# Reading a nanobody interface on acylphosphatase

Let's begin with a tryptophan. It sits on a helix of our target, a bacterial acylphosphatase, with an asparagine, a glutamate and a threonine close by. Neighboring loops add a phenylalanine and a pair of prolines. Our binder is a nanobody directed at this patch. Every structure and outcome you will hear about is computed, and none is measured.

Here is the target: MLARHLILHGKVQGVFYRNWTVETARSLGLAGWVRNLADGTVEAHLEGDEGKVARMIEAMRDGPPRARVDRIEQRDAAPQTLQSFERR

And here is the starting nanobody: EVQLVESGGGVVQPGGSLRLSCAASGFTIRGQYIYWYRQAAGIERELIAAIFGRGSIGYVDSVKGRFTISRDNSENTMYLQMNSLRAEDTGLYYCATHRPGRIGGRPDYWGQGTLVTVSS

Here is the predicted structure of the unmutated complex.
């Protein structure tokens, strides 16, 4: 069980980013959440298998087709033992 | 070889409806992220709708409530039902997808497009 907290910068709001994230994280068997922040960034919490979390973060650098991800801030997070991946 | 072929475009009056098809070959649309784009004259292509691998759907605000994306896995075909058409919907409509194994970024494969003209 690994948990990571992310802040994504770039053109990441208004481009299906949250919907894409929920779909993709669920397909990888991850739990967590994703939300838009008022400053134009996207915040996410990912938890699950270490390899799947790494795969998810790699995919998030691309994101949906209209996204431009300039950088991803990452830090270790305490697992929240979530049962699903949700849009907040 | 991956191919996408759009069809169903035409001329309609404002308020009318059209159903576009995107027939896929060389891959199975089940589980793929597939997109509709449109291109009006003098404007770059814009993403308007997406259907993701597990079947969740996204729409841009300008078409939400008027357009419905769907797919028929037995026909290996994606559809775009367009209702309440407006002059601003005029353009060339493309479907697009990624190469196998890719789940993000810009689409790799594109159809040639089908023309929709909304005019009285």
């Amino acid at each position: 069980m690994l948990a990571r907290h992310l802040i994504l910068h770039g053109k990441v709001q208004g481009v299906f980013y949250r919907n894409w994230t929920v779909e993709t994280a669920r397909s990888l068997g991850l739990a967590g959440w994703v939300r838009n922040l008022a400053d134009g960034t996207v915040e996410a919490h990912l938890e699950g298998d270490e390899g799947k979390v790494a795969r998810m973060i790699e995919a998030m650098r691309d994101g949906p087709p209209r996204a431009r991800v300039d950088r991803i801030e990452q830090r270790d997070a305490a697992p929240q033992t979530l049962q699903s991946f949700e849009r907040r | 070889e991956v191919q996408l072929v759009e069809s169903g475009g035409g001329v309609v009056q404002p308020g009318g409806s059209l159903r576009l098809s995107c027939a896929a070959s060389g891959f199975t649309i089940r589980g793929q992220y597939i997109y509709w784009y449109r291109q009006a004259a003098g404007i770059e292509r814009e993403l308007i709708a997406a259907i993701f691998g597990r079947g969740s759907i996204g729409y841009v605000d300008s078409v939400k409530g008027r357009f419905t994306i769907s797919r028929d896995n037995s026909e290996n075909t994606m559809y775009l039902q367009m209702n309440s058409l407006r002059a601003e919907d005029t353009g060339l409509y493309y479907c697009a997808t990624h190469r196998p194994g890719r789940i993000g970024g810009r689409p790799d494969y594109w159809g040639q497009g089908t023309l929709v003209t909304v005019s009285s």

I number each chain sequentially, without an antibody scheme. At the start, the binder's Y33, in the first binding loop (CDR1), lies against target W20 and hydrogen-bonds to T24. In CDR2, F52 covers target F16, N19, W20 and E23. CDR3 runs past W20 to the target loop holding G63 and P65, and framework residues L47 and V60 meet target F16. Each mutant is made from the best design so far, which I call the current lead, and compared with it.

## 1. G104P

The mutation is G104P, and in predicted binding it roughly matches the starting design. This CDR3 glycine only grazes target W20, D62 and G63. Proline gains a backbone hydrogen bond to W20, but the backbone bonds from binder S56, I103 and G105 disappear. The contacts alone don't explain why that trade comes out even. We keep glycine.

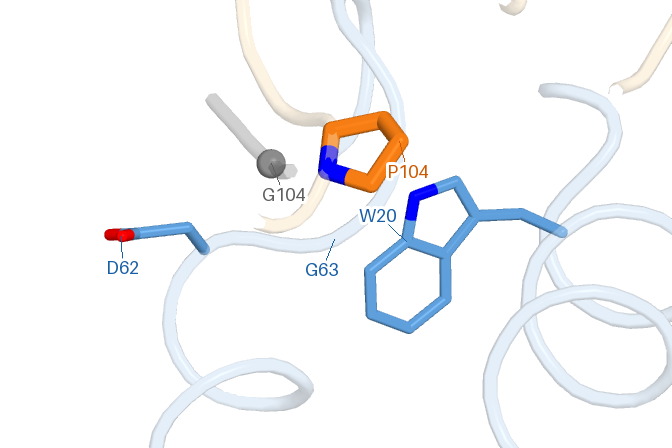
G104P beside target W20, D62 and G63, with the old side chain in gray, the new one in orange and target residues in blue. Only one of the repeated predictions is pictured each time, with dashes for its possible hydrogen bonds; the description keeps to bonds found in a majority of the models.

## 2. S56I

The S56I mutant looks, in the prediction, like a far better binder than the current lead. Serine, in CDR2, touches target E23 and makes a backbone hydrogen bond to it. Isoleucine gives up that bond and spreads across N19, V22 and E23. Elsewhere, binder F52 reaches target P64, while binder V60 leaves F16. My inference is that the branched hydrocarbon covers a stretch of helix that serine is too small to reach. S56I is carried forward.

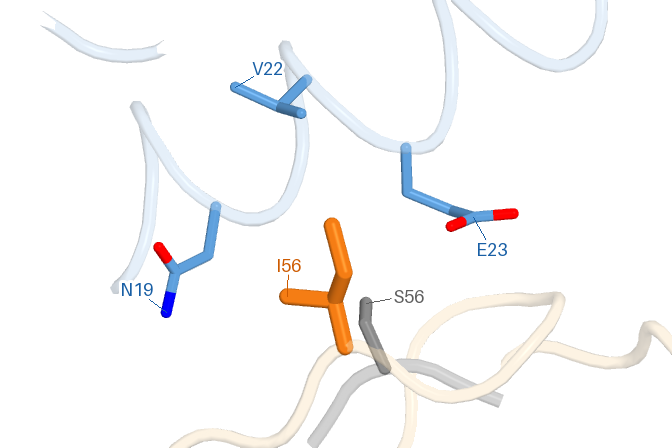
S56I with target N19, V22 and E23.

## 3. G58D

What G58D does, basically, is boost predicted binding. Glycine at this CDR2 position hardly reaches target F16. Aspartate rests against F16 and N19 and hydrogen-bonds to N19, whose amide is a natural partner for a carboxylate. Binder V60 also returns to F16. These gains apparently outweigh losing binder F52's contact with P64 and a backbone bond from binder I57 to N19. The current lead now carries I56 and D58.

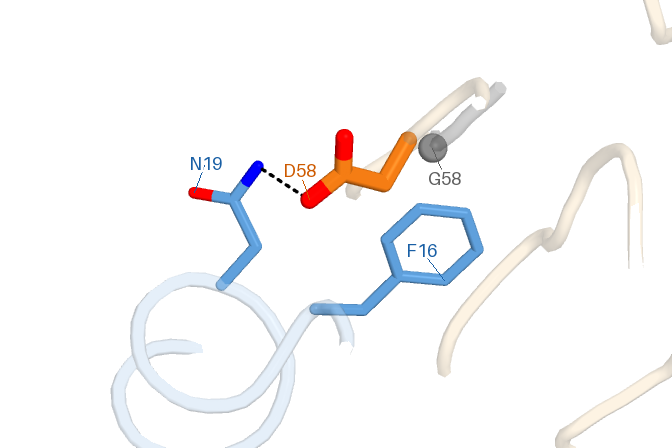
G58D with target F16 and N19.

## 4. R106P

After R106P, the binder is expected to show about the same affinity as the current lead. Arginine and proline both just brush target P65 from this spot in CDR3. Exchanging a long, charged side chain for a compact ring is a big chemical change, so the indifference suggests that little is asked of this side chain. Arginine stays.

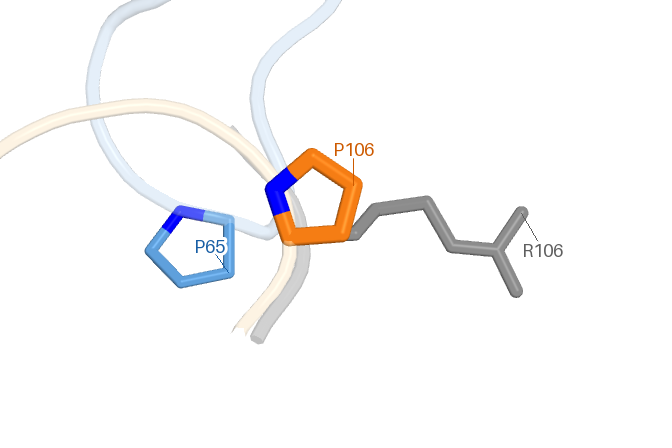
R106P beside target P65.

## 5. R106E

Here is the binder carrying R106E, which about matches the current lead in modelled binding. Glutamate keeps the faint contact with target P65 and adds another with R66, while binder D58 eases away from N19. You might expect a salt bridge to R66, but none appears. Opposite charges probably need a closer approach to pay off, and the lead is unchanged.

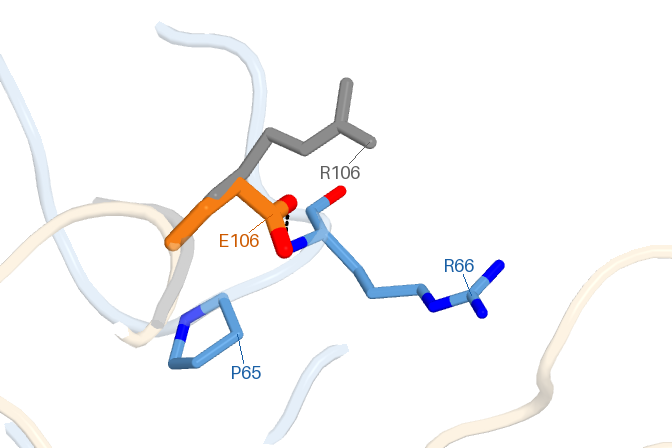
R106E with target P65 and R66.

## 6. I103L

I103L makes predicted binding little different. Either residue at this CDR3 position leans on target T24 and makes a backbone hydrogen bond to W20, although binder D58 again sits less snugly on N19. The backbone bond needs no particular branching pattern, and the two isomers seem to cover T24 similarly. We stay with isoleucine.

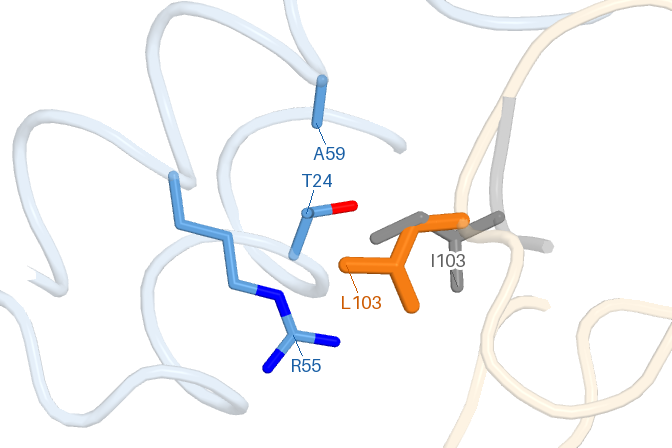
I103L with target T24, R55 and A59.

## 7. G104K

The mutation is G104K, and it is predicted to underperform the current lead. Where glycine only skims the surface, lysine presses on target A59 and D62 and forms a salt bridge with D62. So a new contact need not be a net gain. Fitting a long side chain here may strain CDR3, or cost more in lost freedom and hydration than the bridge returns. We leave it behind.

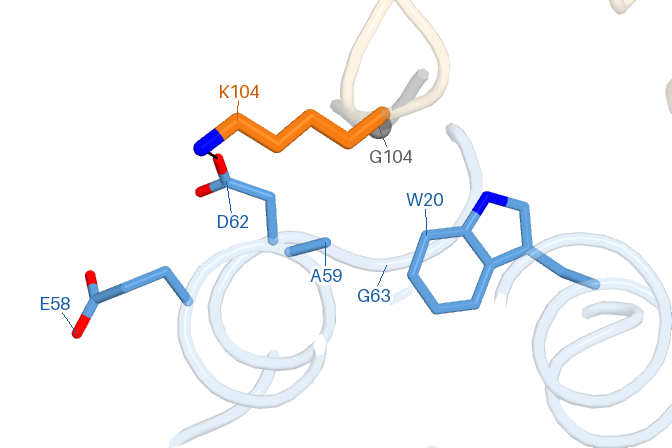
G104K among target W20, E58, A59, D62 and G63.

## 8. I56S

The I56S mutant looks like a far worse binder than the current lead in the computation. Serine hydrogen-bonds to target E23 but abandons N19 and V22. Binder Y33 also loses contact with E23, and binder R54 loses its salt bridge to E23 while gaining contact with R26. This reversal supports the idea that covering the helix matters, even with D58 present. Isoleucine stays.

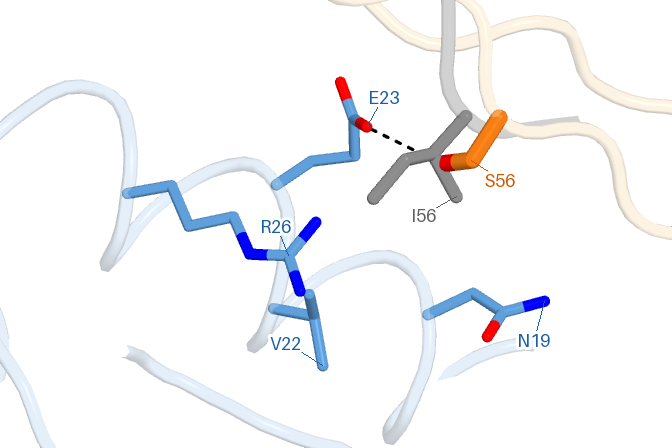
I56S with target N19, V22, E23 and R26.

## 9. R54P

What R54P does is reduce predicted binding. In the current lead, this CDR2 arginine holds target E23 through both a backbone hydrogen bond and a salt bridge. Proline merely rests against E23. It has neither a positive charge nor a backbone NH, so either loss could be responsible, as could its constraint on the loop. We keep arginine.

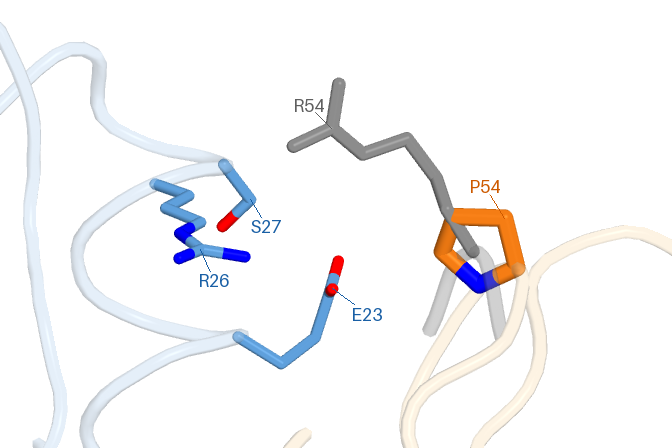
R54P with target E23, R26 and S27.

## 10. G105F

After G105F, the binder is expected to show a large loss in affinity relative to the current lead. This CDR3 glycine bonds backbone to backbone with target G63. Phenylalanine loses that bond and lies on W20, and binder I103 lets go of both W20 and T24. Binder R106 finds new hydrogen bonds to the backbone of target D62, P64 and P65, evidently without making up the difference. The ring seems to force the loop into another arrangement. Glycine remains.

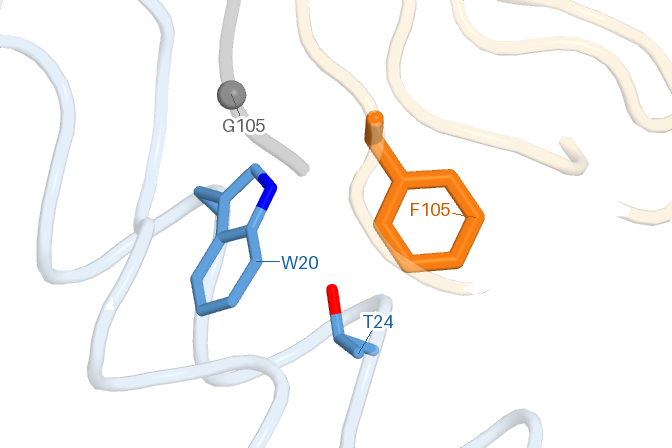
G105F with target W20 and T24, the old binder superimposed on the new pose.

## 11. Y33F

Here is the binder carrying Y33F, which falls behind the current lead in predicted binding. The CDR1 ring still sits against target W20 and E23, but without the hydroxyl, the hydrogen bond to T24 is gone. Contacts shift in the binder's CDR2 too: G53 gains a backbone bond to E23, R54 trades its E23 salt bridge for contact with S27, and F52 leaves F16. The simplest reading is that the hydroxyl contributes. Tyrosine stays.

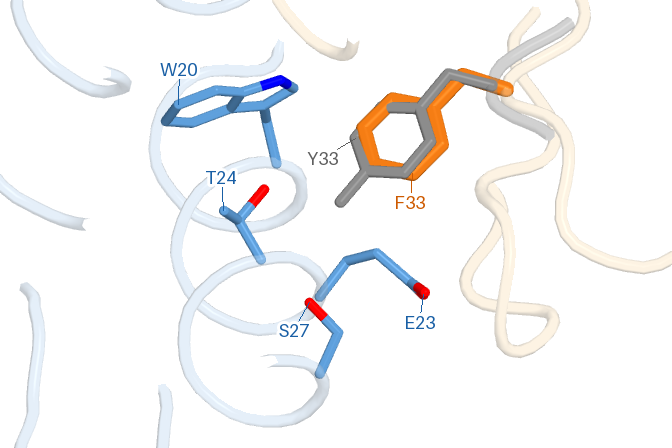
Y33F with target W20, E23, T24 and S27.

## 12. I34M

I34M makes predicted binding stronger. Yet neither residue at this CDR1 position makes lasting contact with the target. Elsewhere, binder I56 gains a backbone hydrogen bond to target E23, while binder F52 leaves F16 and R54 loses its salt bridge. These contacts don't clearly explain the gain. This position usually points into a nanobody's core, so methionine may adjust how the loops sit. M34 joins I56 and D58 in the current lead.

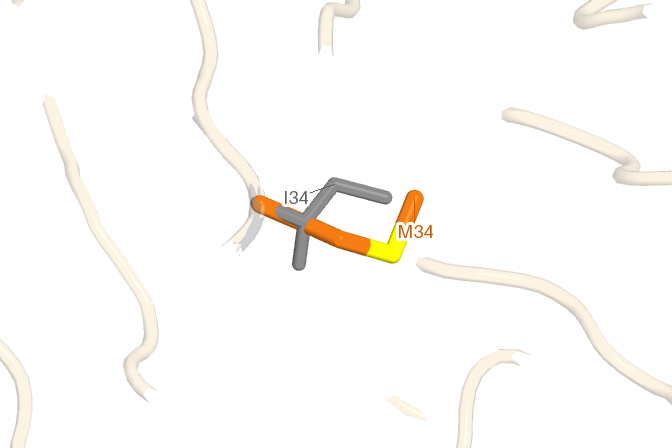
I34M, with no target residue near enough to be drawn.

## 13. G104A

The mutation is G104A, and its computed standing is about level with the current lead. Alanine's methyl group settles against target A59 and G63, where glycine had only glancing contact with the surface. There appears to be room for a small side chain, though filling that room brings no clear benefit. The lead keeps glycine.

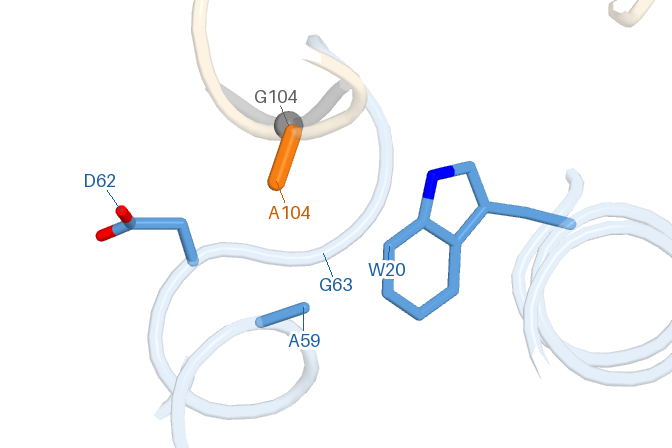
G104A with target W20, A59, D62 and G63.

## 14. R54P

The R54P mutant, now made alongside M34, looks in the prediction like a worse binder than the current lead. This time arginine has no salt bridge to lose. Proline still touches target E23, but the backbone bonds to E23 from binder positions 54 and 56 both vanish. New contacts, from binder Y33 to the T24 backbone and F52 to F16, don't compensate. Together, the two R54P mutants point toward backbone bonding or loop shape more than charge. Arginine is retained.

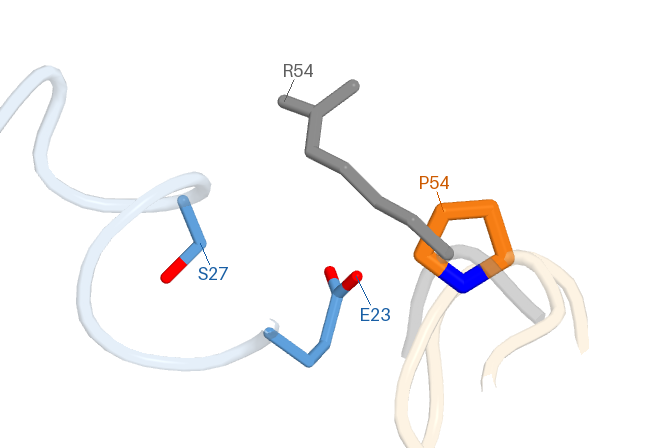
R54P with target E23 and S27.

## 15. Y33H

What Y33H does is lower the predicted affinity. Histidine preserves the hydrogen bond to target T24, but its smaller ring loses tyrosine's close fit against W20 and E23. Recall that phenylalanine keeps the fit and loses the bond. Each seems to do only part of tyrosine's job, and the lead is unchanged.

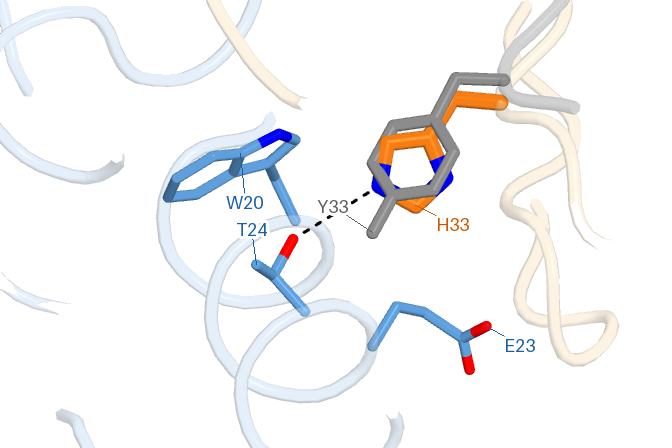
Y33H with target W20, E23 and T24.

## 16. G104L

After G104L, the binder is expected to show a steep drop in affinity from the current lead. Leucine pushes up against target W20, A59 and D62, where glycine scarcely touches the target, so the contacts alone don't explain the drop. But compare the series: compact proline and alanine are tolerated, while lysine and leucine are penalized. I infer that space is limited, especially for a bulky, branched group. We keep glycine.

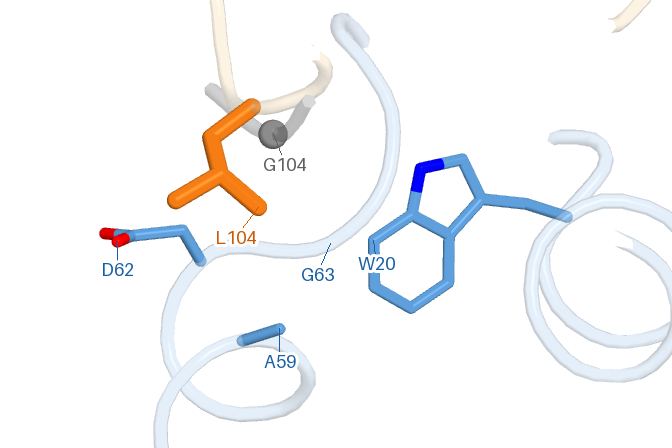
G104L with target W20, A59, D62 and G63.

## 17. Y33M

Here is the binder carrying Y33M, which trails the current lead by a wide margin in modelled binding. Methionine still meets target W20, but loses the contact with E23 and the bond to T24. Binder I56 also loses its backbone bond to E23, and I103 comes off T24. A flexible chain probably cannot support these neighbors as a flat ring does. Tyrosine stays.

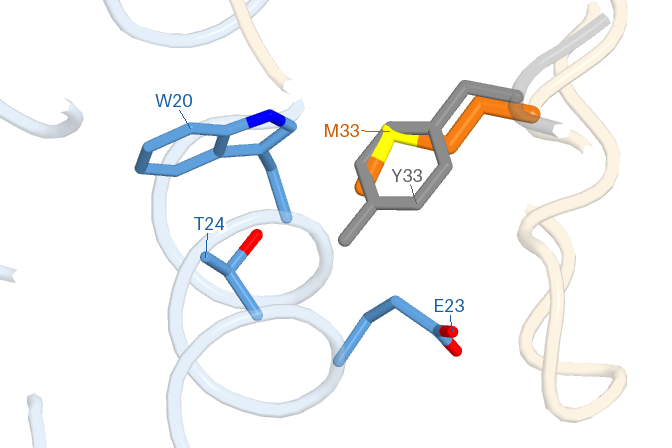
Y33M with target W20, E23 and T24.

## 18. Y59R

Y59R makes predicted binding much weaker. Both residues at this CDR2 position only graze target F16, so look at the neighbors. Binder L47 and A50 lose F16, and Y33 loses E23. New contacts appear, from binder Y33 to the W20 backbone, F52 to S27, and R102 to D62 as a salt bridge. That pattern suggests a shifted binder, with tyrosine perhaps needed to brace the surface that receives F16. We retain Y59.

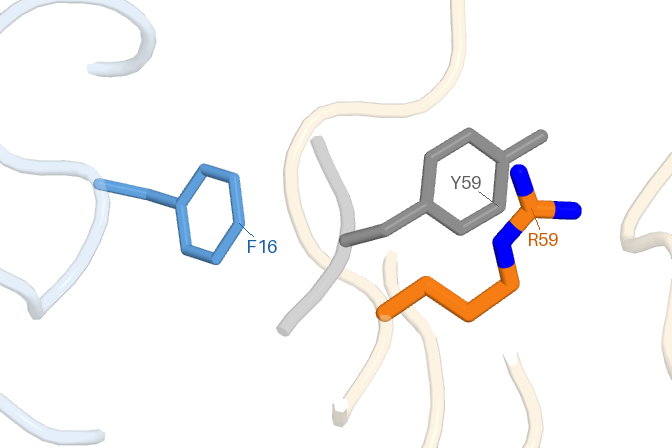
Y59R beside target F16.

## 19. Y33L

The mutation is Y33L, and it is predicted to fall far short of the current lead. Leucine hardly reaches target W20 and keeps neither tyrosine's contact with E23 nor its bond to T24. Binder I56 again loses its backbone bond to E23. Hydrophobic character alone seems insufficient here, since both aliphatic replacements fare worse than the aromatic ones. The mutation is not kept.

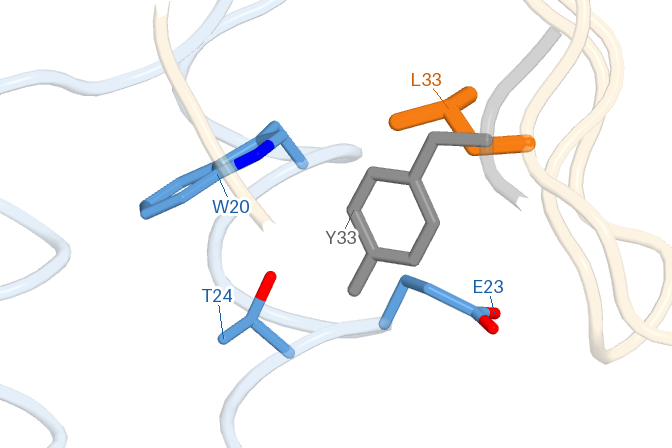
Y33L with target W20, E23 and T24.

## What this target wants

The best design overall carries I34M, S56I and G58D. It is predicted to bind far better than the start, and its interface is modelled with confidence.

Here is its sequence: EVQLVESGGGVVQPGGSLRLSCAASGFTIRGQYMYWYRQAAGIERELIAAIFGRGIIDYVDSVKGRFTISRDNSENTMYLQMNSLRAEDTGLYYCATHRPGRIGGRPDYWGQGTLVTVSS

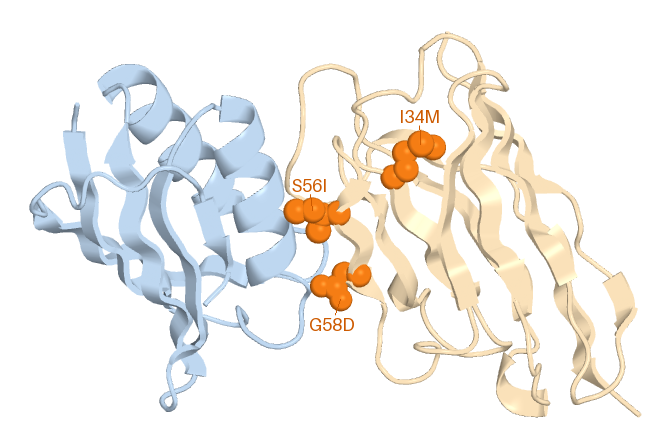
The whole final complex, with the target in pale blue, the binder in pale orange and side chains that differ from the start as orange spheres.

So let's return to the helix bearing W20. The predictions favor tyrosine at binder position 33, with its ring against target W20 and E23 and its hydroxyl available to T24. They favor a branched hydrophobic residue, isoleucine, at 56 to cover N19, V22 and E23, and aspartate at 58 to touch F16 and bond to N19. At 54, they favor a backbone that can bond to E23. Binder F52 also lies on this helix, while L47, A50 and V60 meet target F16, and Y35 and P107 meet P65, though no mutant tests those positions.

In CDR3, the predictions favor a close backbone approach: glycine at 105 to pair with target G63, something compact at 104, and isoleucine or leucine at 103. Position 106 tolerates very different side chains. Behind the contacts, methionine at 34 and tyrosine at 59 are preferred, probably as structural support.

What they disfavor is bulk at 104 or 105, proline at 54, serine at 56, arginine at 59, and every tested replacement for Y33. The design they favor covers the helix and F16 while keeping its backbone hydrogen bonds, and an added salt bridge is no guarantee of a better fit.